Mutating a minibinder against a bacterial cupin

Target, a bacterial cupin: MIHRAKDLKCEIREKMRGGNGKVKIEHFWEAGKDLKAKTRLCAKLTLEPGDSIGFHTHDNEEEVYIITRGEAEAEDNGKTEKLFPGDTILTGGGAGHSIKSVGKEPLEVIAVIHCYQ

Starting binder: SLETLYEMLKQVVEMLNNNPEIRKKNKKKIKEMEKLIKEVEKFLEEGEDEEEEKRLEKEAEEYIDWYDNNYGP

Predicted complex (target, then binder):
């Protein structure tokens, strides 16, 4: 099954998890509708410079962030780190994270949330 | 717009229902949202009251924000 980039379902949400500004969410595949596995999110996130997703935890699940464009400042495991295209974050099992767009370009992140049994 | 919030609210309910554990945990909230969806549908077909429209928009926004704060990426 092939999904073209121009046809992705697009949502813009504000103050995600208490963060700043907006997050554009482009769903590669919709959970339940397309995805039959325990993946509840499979999307590209876009954050303009200065925008962020606030700190939050993932219980009985894990989230992968894959940085594909721009520069991020992320909190993970109590530490703040700067991330670049190709870098990844895995957060789950009760751990928490946050992410902020800090470069001149929009931050693009592929996000996947896989639910545990 | 109310039409946009209506579509978003329907998507939130669908996403909540797609995981059995999330669905079970949120049964009451899902029923509340389903009721609101019906109210919005009726307003979109025949409603004209600007104050009622603003109330429905605010309620829909509150459920969408709750979802984003609990299940957002």
């Amino acid at each position: 099954m092939i999904h073209r980039a121009k046809d992705l379902k697009c949502e813009i949400r504000e103050k995600m998890r208490g963060g700043n500004g907006k997050v554009k969410i482009e769903h590669f595949w919709e959970a339940g509708k397309d995805l039959k596995a325990k993946t509840r999110l499979c999307a590209k996130l876009t954050l303009e410079p200065g925008d962020s997703i606030g700190f939050h935890t993932h219980d009985n699940e894990e989230e992968v962030y894959i940085i594909t464009r721009g520069e991020a400042e992320a909190e993970d495991n109590g530490k703040t780190e700067k991330l670049f295209p190709g870098d990844t974050i895995l957060t789950g099992g009760g751990a928490g994270h946050s992410i902020k767009s800090v470069g001149k370009e929009p931050l693009e992140v592929i996000a996947v949330i896989h639910c545990y049994q | 717009s109310l039409e946009t919030l209506y579509e978003m609210l329907k998507q939130v309910v669908e996403m909540l229902n797609n995981n059995p554990e999330i669905r079970k945990k949120n049964k009451k909230k899902i029923k509340e949202m389903e009721k609101l969806i019906k109210e919005v549908e009726k307003f979109l077909e025949e409603g004209e009251d600007e104050e009622e429209e603003k109330r429905l928009e605010k309620e829909a926004e509150e459920y969408i924000d709750w979802y984003d704060n609990n299940y957002g990426p």

All structures and binding outcomes here are computed predictions, not laboratory measurements.

1. Problem: What happens to binding when the binder carries P73Q? Solution: Predicted binding deteriorates. The binder's last residue, Pro73, nestles against target Met16, Ile25, Leu41 and Leu45, while its backbone hydrogen-bonds to target His56 and Tyr65. The variant cannot be placed reliably, suggesting that polar glutamine suits this hydrophobic pocket poorly.

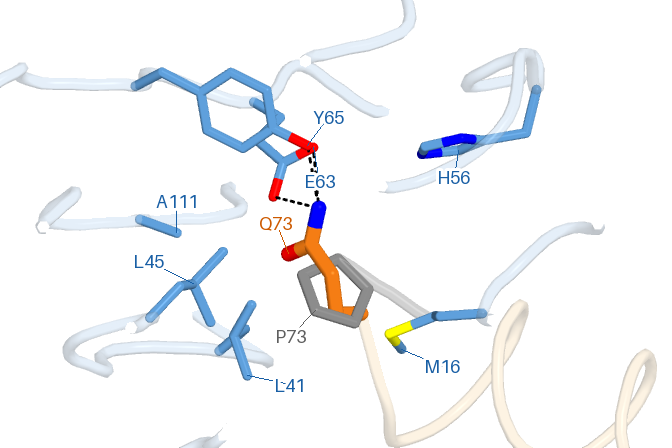
P73Q, with the old side chain gray, the new one orange and target residues blue, including Met16, Leu41 and Leu45. These views use one predicted model apiece and draw its polar contacts as dashes; the text counts only contacts that most of the models share.

2. Problem: Assess whether N70E/Y71E damages binding. Solution: It does; predicted binding suffers badly. In helix 3, the backbones of binder Asn70 and Tyr71 hydrogen-bond to target Arg17 and Arg40 respectively, and the tyrosine rests against Arg40. Glutamates might seem natural partners for arginines, yet no dependable pose emerges. Neither mutation can be blamed alone.

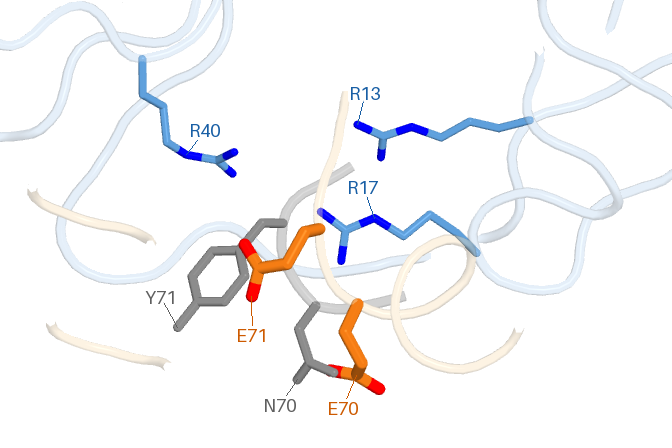
N70E/Y71E with target Arg13, Arg17 and Arg40.

3. Problem: True or false: K27R/I64L/N70R would boost predicted affinity. Solution: False; it stays about level, and the starting sequence remains the working design. Binder position 27 makes no lasting contact either way, and Leu64 only grazes target Arg13, where Ile64 packs. Binder Arg70 keeps the backbone hydrogen bond to target Arg17, which evidently does not require asparagine.

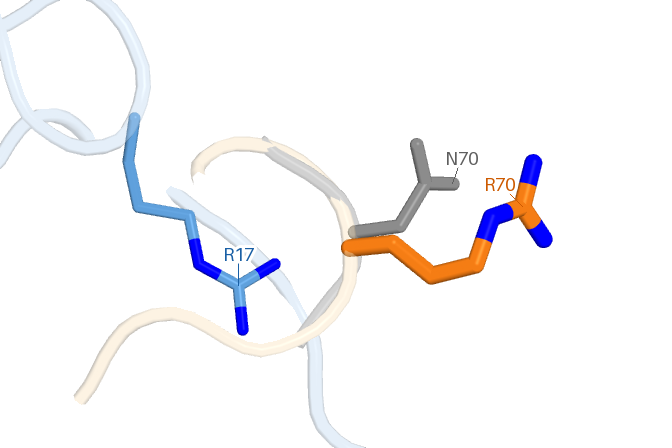
N70R with target Arg17.

4. Problem: Is Y67T/D68N/P73S a good or bad idea for binding? Solution: Bad idea; predicted binding drops sharply, leaving the binder's placement uncertain. Binder Asp68 gives up the charge that pairs with target Arg13, Pro73 its pocket-filling ring, and Tyr67 a ring that brushes target Arg13 and Arg40. Any of these losses could contribute.

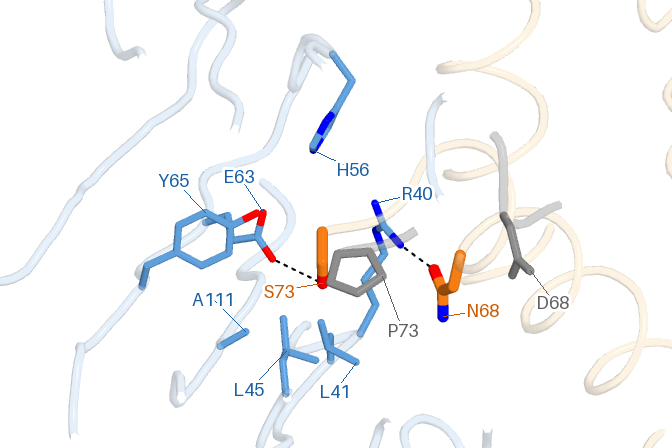
D68N/P73S with target residues including Leu41, Leu45 and His56.

5. Problem: How does binding respond to E14R/P73V? Solution: It is predicted to deteriorate greatly. Reversing the charge of binder Glu14 should relieve repulsion from target Glu30, and valine keeps position 73 hydrophobic, yet no convincing complex forms. The pocket may need proline's rigid shape, although this pair does not isolate that effect.

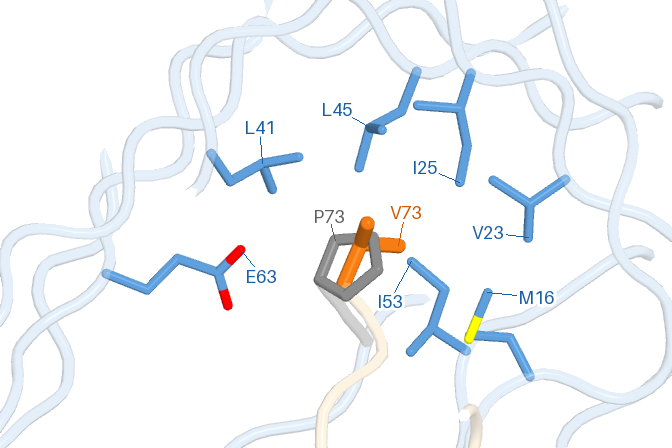
P73V with target residues including Met16, Ile25, Leu41 and Leu45.

6. Problem: Does Q11Y/P73K damage binding? Solution: It does; modelled binding suffers severely, with no trustworthy pose. The variant replaces binder Gln11, which lies against target Lys9 and hydrogen-bonds to target Glu11, and offers a charged lysine to the hydrophobic pocket. Both changes are plausibly costly.

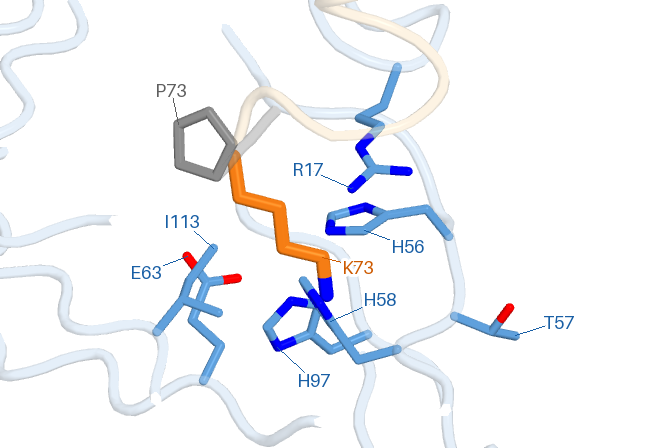
P73K laid onto the earlier design's pose, with target residues including His56, His58 and Glu63.

7. Problem: True or false: I64W would raise predicted affinity. Solution: False; it goes down. Binder Ile64, in helix 3, leans on target Arg13. Tryptophan can stack on arginine, but this variant finds no clear docking position, perhaps because the ring is too bulky here.

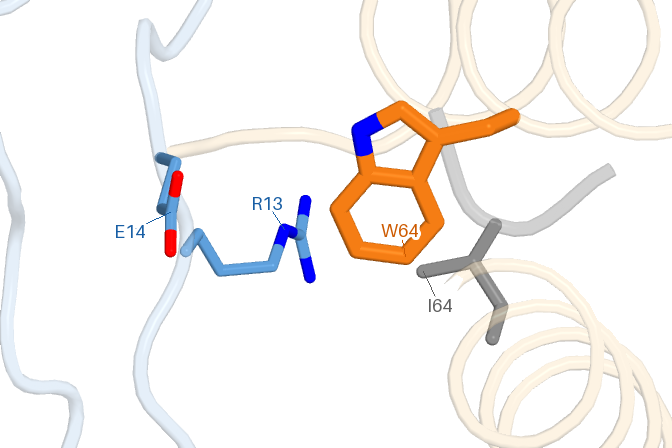
I64W with target Arg13 and Glu14.

8. Problem: G72I: good idea or bad idea? Solution: Bad idea; computed binding falls steeply. Binder Gly72, in the terminal loop, hydrogen-bonds through its backbone to target Arg17. With isoleucine the pose becomes unreliable, possibly because a branched side chain hinders the turn leading into the pocket.

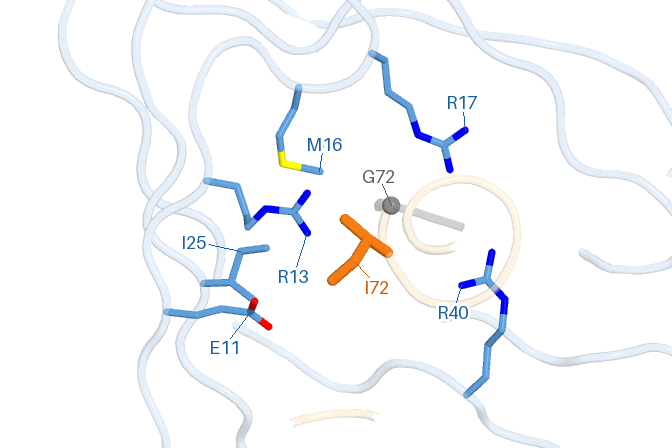
G72I with target residues including Met16, Arg17 and Arg40.

9. Problem: What happens when the binder carries G72L? Solution: Predicted binding deteriorates. Leucine branches farther from the backbone and costs less than isoleucine, but again leaves the docking uncertain. Together, these variants suggest that binder position 72 needs glycine's small size or flexibility.

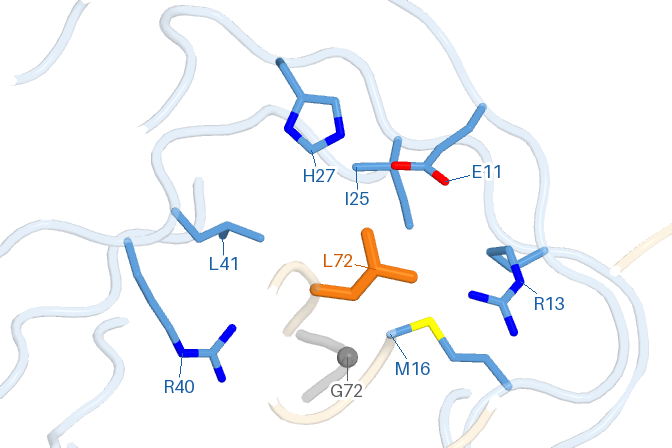
G72L with target residues including Ile25, His27 and Leu41.

10. Problem: Assess whether N18D/I22K damages binding. Solution: It doesn't; predicted binding improves, and this becomes the working design. Binder Asn18 contacts target Ala31 and Gly32, whereas Asp18 forms a salt bridge with target Lys9. Binder position 22 trades a faint contact with target Arg40 for one with Ala31. The pose shifts, bringing binder Thr4 and Met8 against target Glu14 and parting binder Glu14 from target Glu30. Better charge matching may explain the gain, though neither mutation is tested alone.

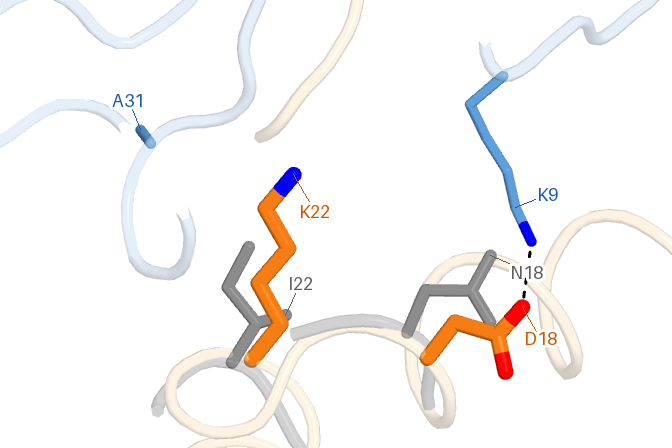
N18D/I22K with target Lys9 and Ala31, the old binder laid onto the new pose.

11. Problem: True or false: E14Q/D18E/I64V would boost predicted affinity. Solution: False; it declines. Binder Glu18 keeps the charge but loses the bridge to target Lys9, hinting that side-chain length matters. Binder Thr4 and Met8 also leave target Glu14. Contacts at binder positions 14 and 64 hardly change, but those mutations may still contribute.

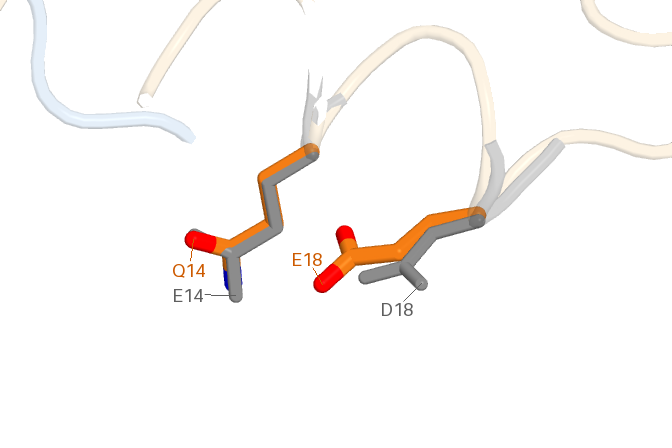
E14Q/D18E, the old binder laid onto the new pose, with no target residue near enough to draw.

12. Problem: Is T4S/I64L/N69D a good or bad idea? Solution: Good idea; predicted affinity rises, and all three mutations join the working design. Binder Ser4 hydrogen-bonds to target Glu14, where threonine only packs. Binder Asp69 turns a hydrogen bond with target Arg17 into a salt bridge, while Leu64, like isoleucine, just skims target Arg13. The new polar pairings plausibly help, though their shares are unknown.

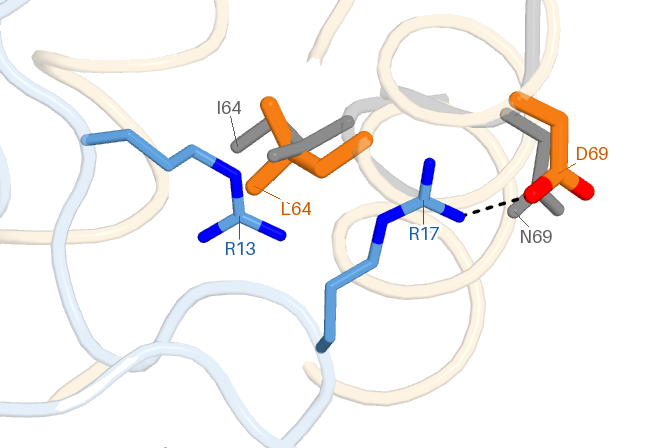
I64L/N69D with target Arg13 and Arg17.

13. Problem: What does M8Q do to binding? Solution: Predicted binding improves, and the mutation is carried forward. In helix 1, binder Met8 lies against target Arg13 and Glu14. Glutamine keeps the latter contact and hydrogen-bonds to the arginine, so an amide seems better suited to this charged patch. Binder Tyr67 also settles against target Arg13, and binder Pro73 gains a backbone hydrogen bond to target His56.

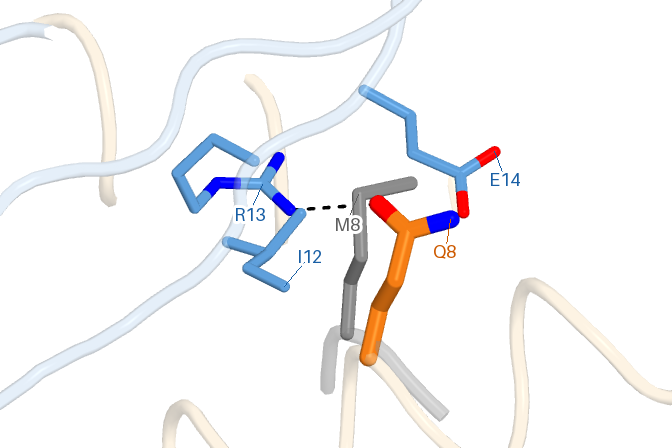
M8Q with target Ile12, Arg13 and Glu14.

14. Problem: Assess whether D68L harms binding. Solution: It does; predicted binding suffers heavily. Binder Asp68 forms a salt bridge with target Arg13, touches target Met16 and hydrogen-bonds through its backbone to target Arg17. Leucine yields no credible pose, probably because it cannot replace the charge pairing.

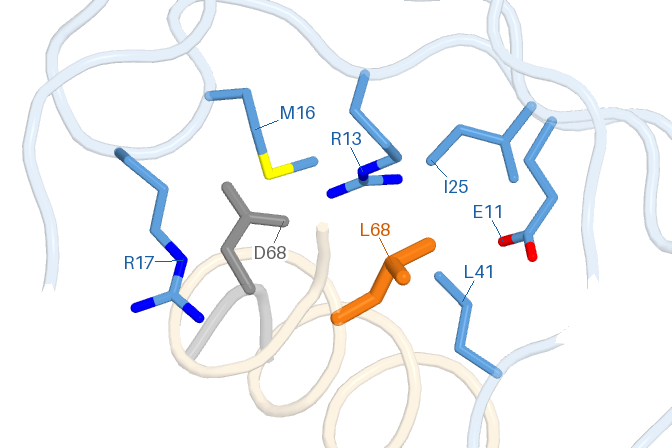
D68L with target residues including Arg13, Met16 and Arg17.

15. Problem: True or false: D68Q would increase predicted affinity. Solution: False; it plunges, and the pose is again uncertain. Glutamine can hydrogen-bond, but it is neutral and longer than aspartate. Polarity alone appears insufficient opposite target Arg13.

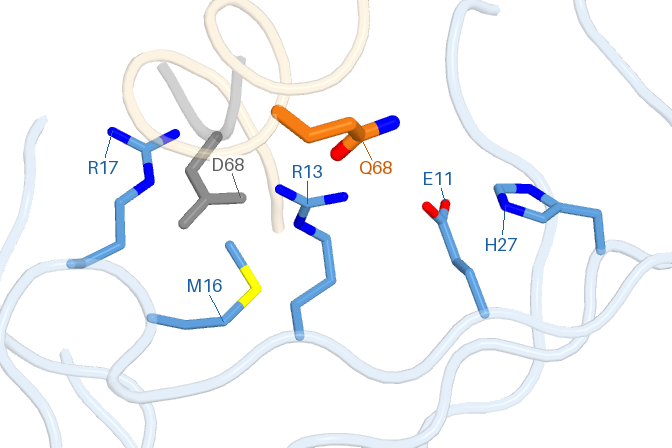
D68Q with target residues including Glu11, Arg13 and Arg17.

16. Problem: M15Q/Y71A: good or bad for binding? Solution: Bad; predicted binding drops a long way. Binder Met15 covers target Lys9 and Glu11, whereas glutamine reaches only the glutamate. Binder Ala71 loses the tyrosine's light contact with target Arg40 and Leu41, and packing loosens at binder Leu64 and Tyr67. These modest changes do not fully explain so large a fall or single out either mutation.

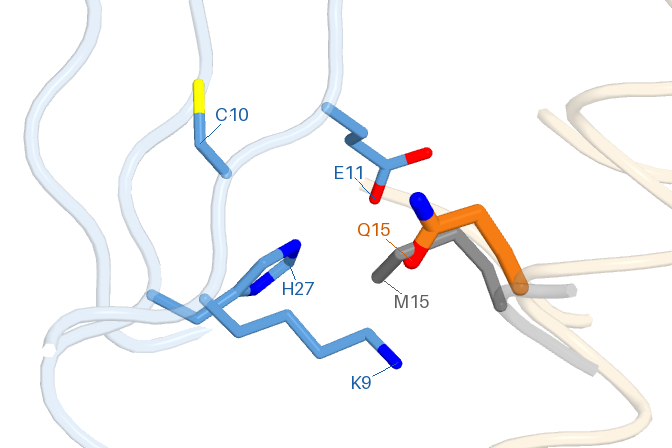
M15Q with target Lys9, Cys10, Glu11 and His27.

17. Problem: What happens when the binder carries L64I? Solution: Predicted binding deteriorates, so leucine stays. In the working design, binder Leu64 sits against target Arg13, which isoleucine scarcely reaches. New backbone partners for binder Gln8 and Gln11 apparently do not compensate. This single reversal suggests that leucine's shape fits better in the present setting.

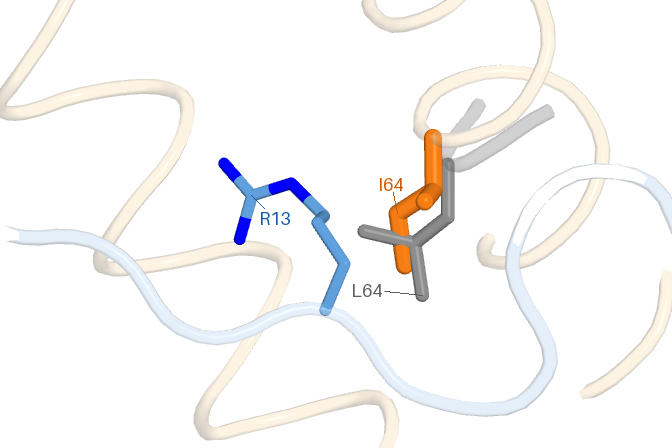
L64I with target Arg13.

The best design is variant 13, which carries T4S/M8Q/N18D/I22K/I64L/N69D. Its interface is modelled with confidence, and it is predicted to bind far better than the start.

Final binder: SLESLYEQLKQVVEMLNDNPEKRKKNKKKIKEMEKLIKEVEKFLEEGEDEEEEKRLEKEAEEYLDWYDDNYGP

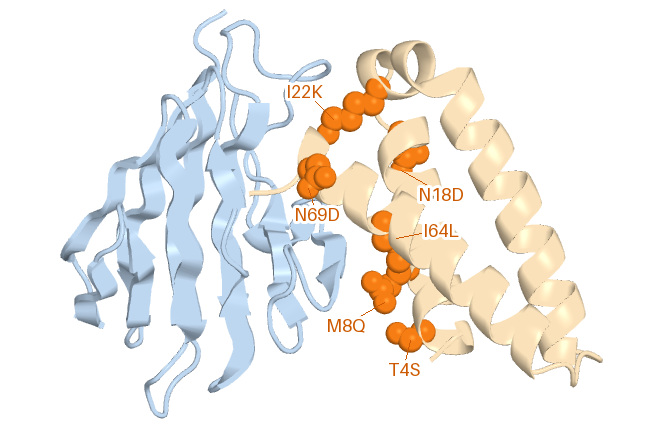
The final complex, with the target pale blue, the binder pale orange and side chains that differ from the start as orange spheres.

The predictions favor a binder ending in Gly72 and Pro73, with the proline among target Met16, Ile25, Leu41 and Leu45. On binder helix 3, they favor Asp68 and Asp69 opposite target Arg13 and Arg17, with binder Leu64 and Tyr67 resting against target Arg13. On helix 1, they favor polar Ser4, Gln8 and Gln11 hydrogen-bonding along the target strand from Ile12 to Glu14, and a short acidic side chain at binder position 18 facing target Lys9.

They disfavor bulk at binder position 72, replacement of Pro73, a neutral residue at 68 and tryptophan at 64. Binder Met15 and Tyr71 also seem worth keeping, although that evidence comes only from combined mutations.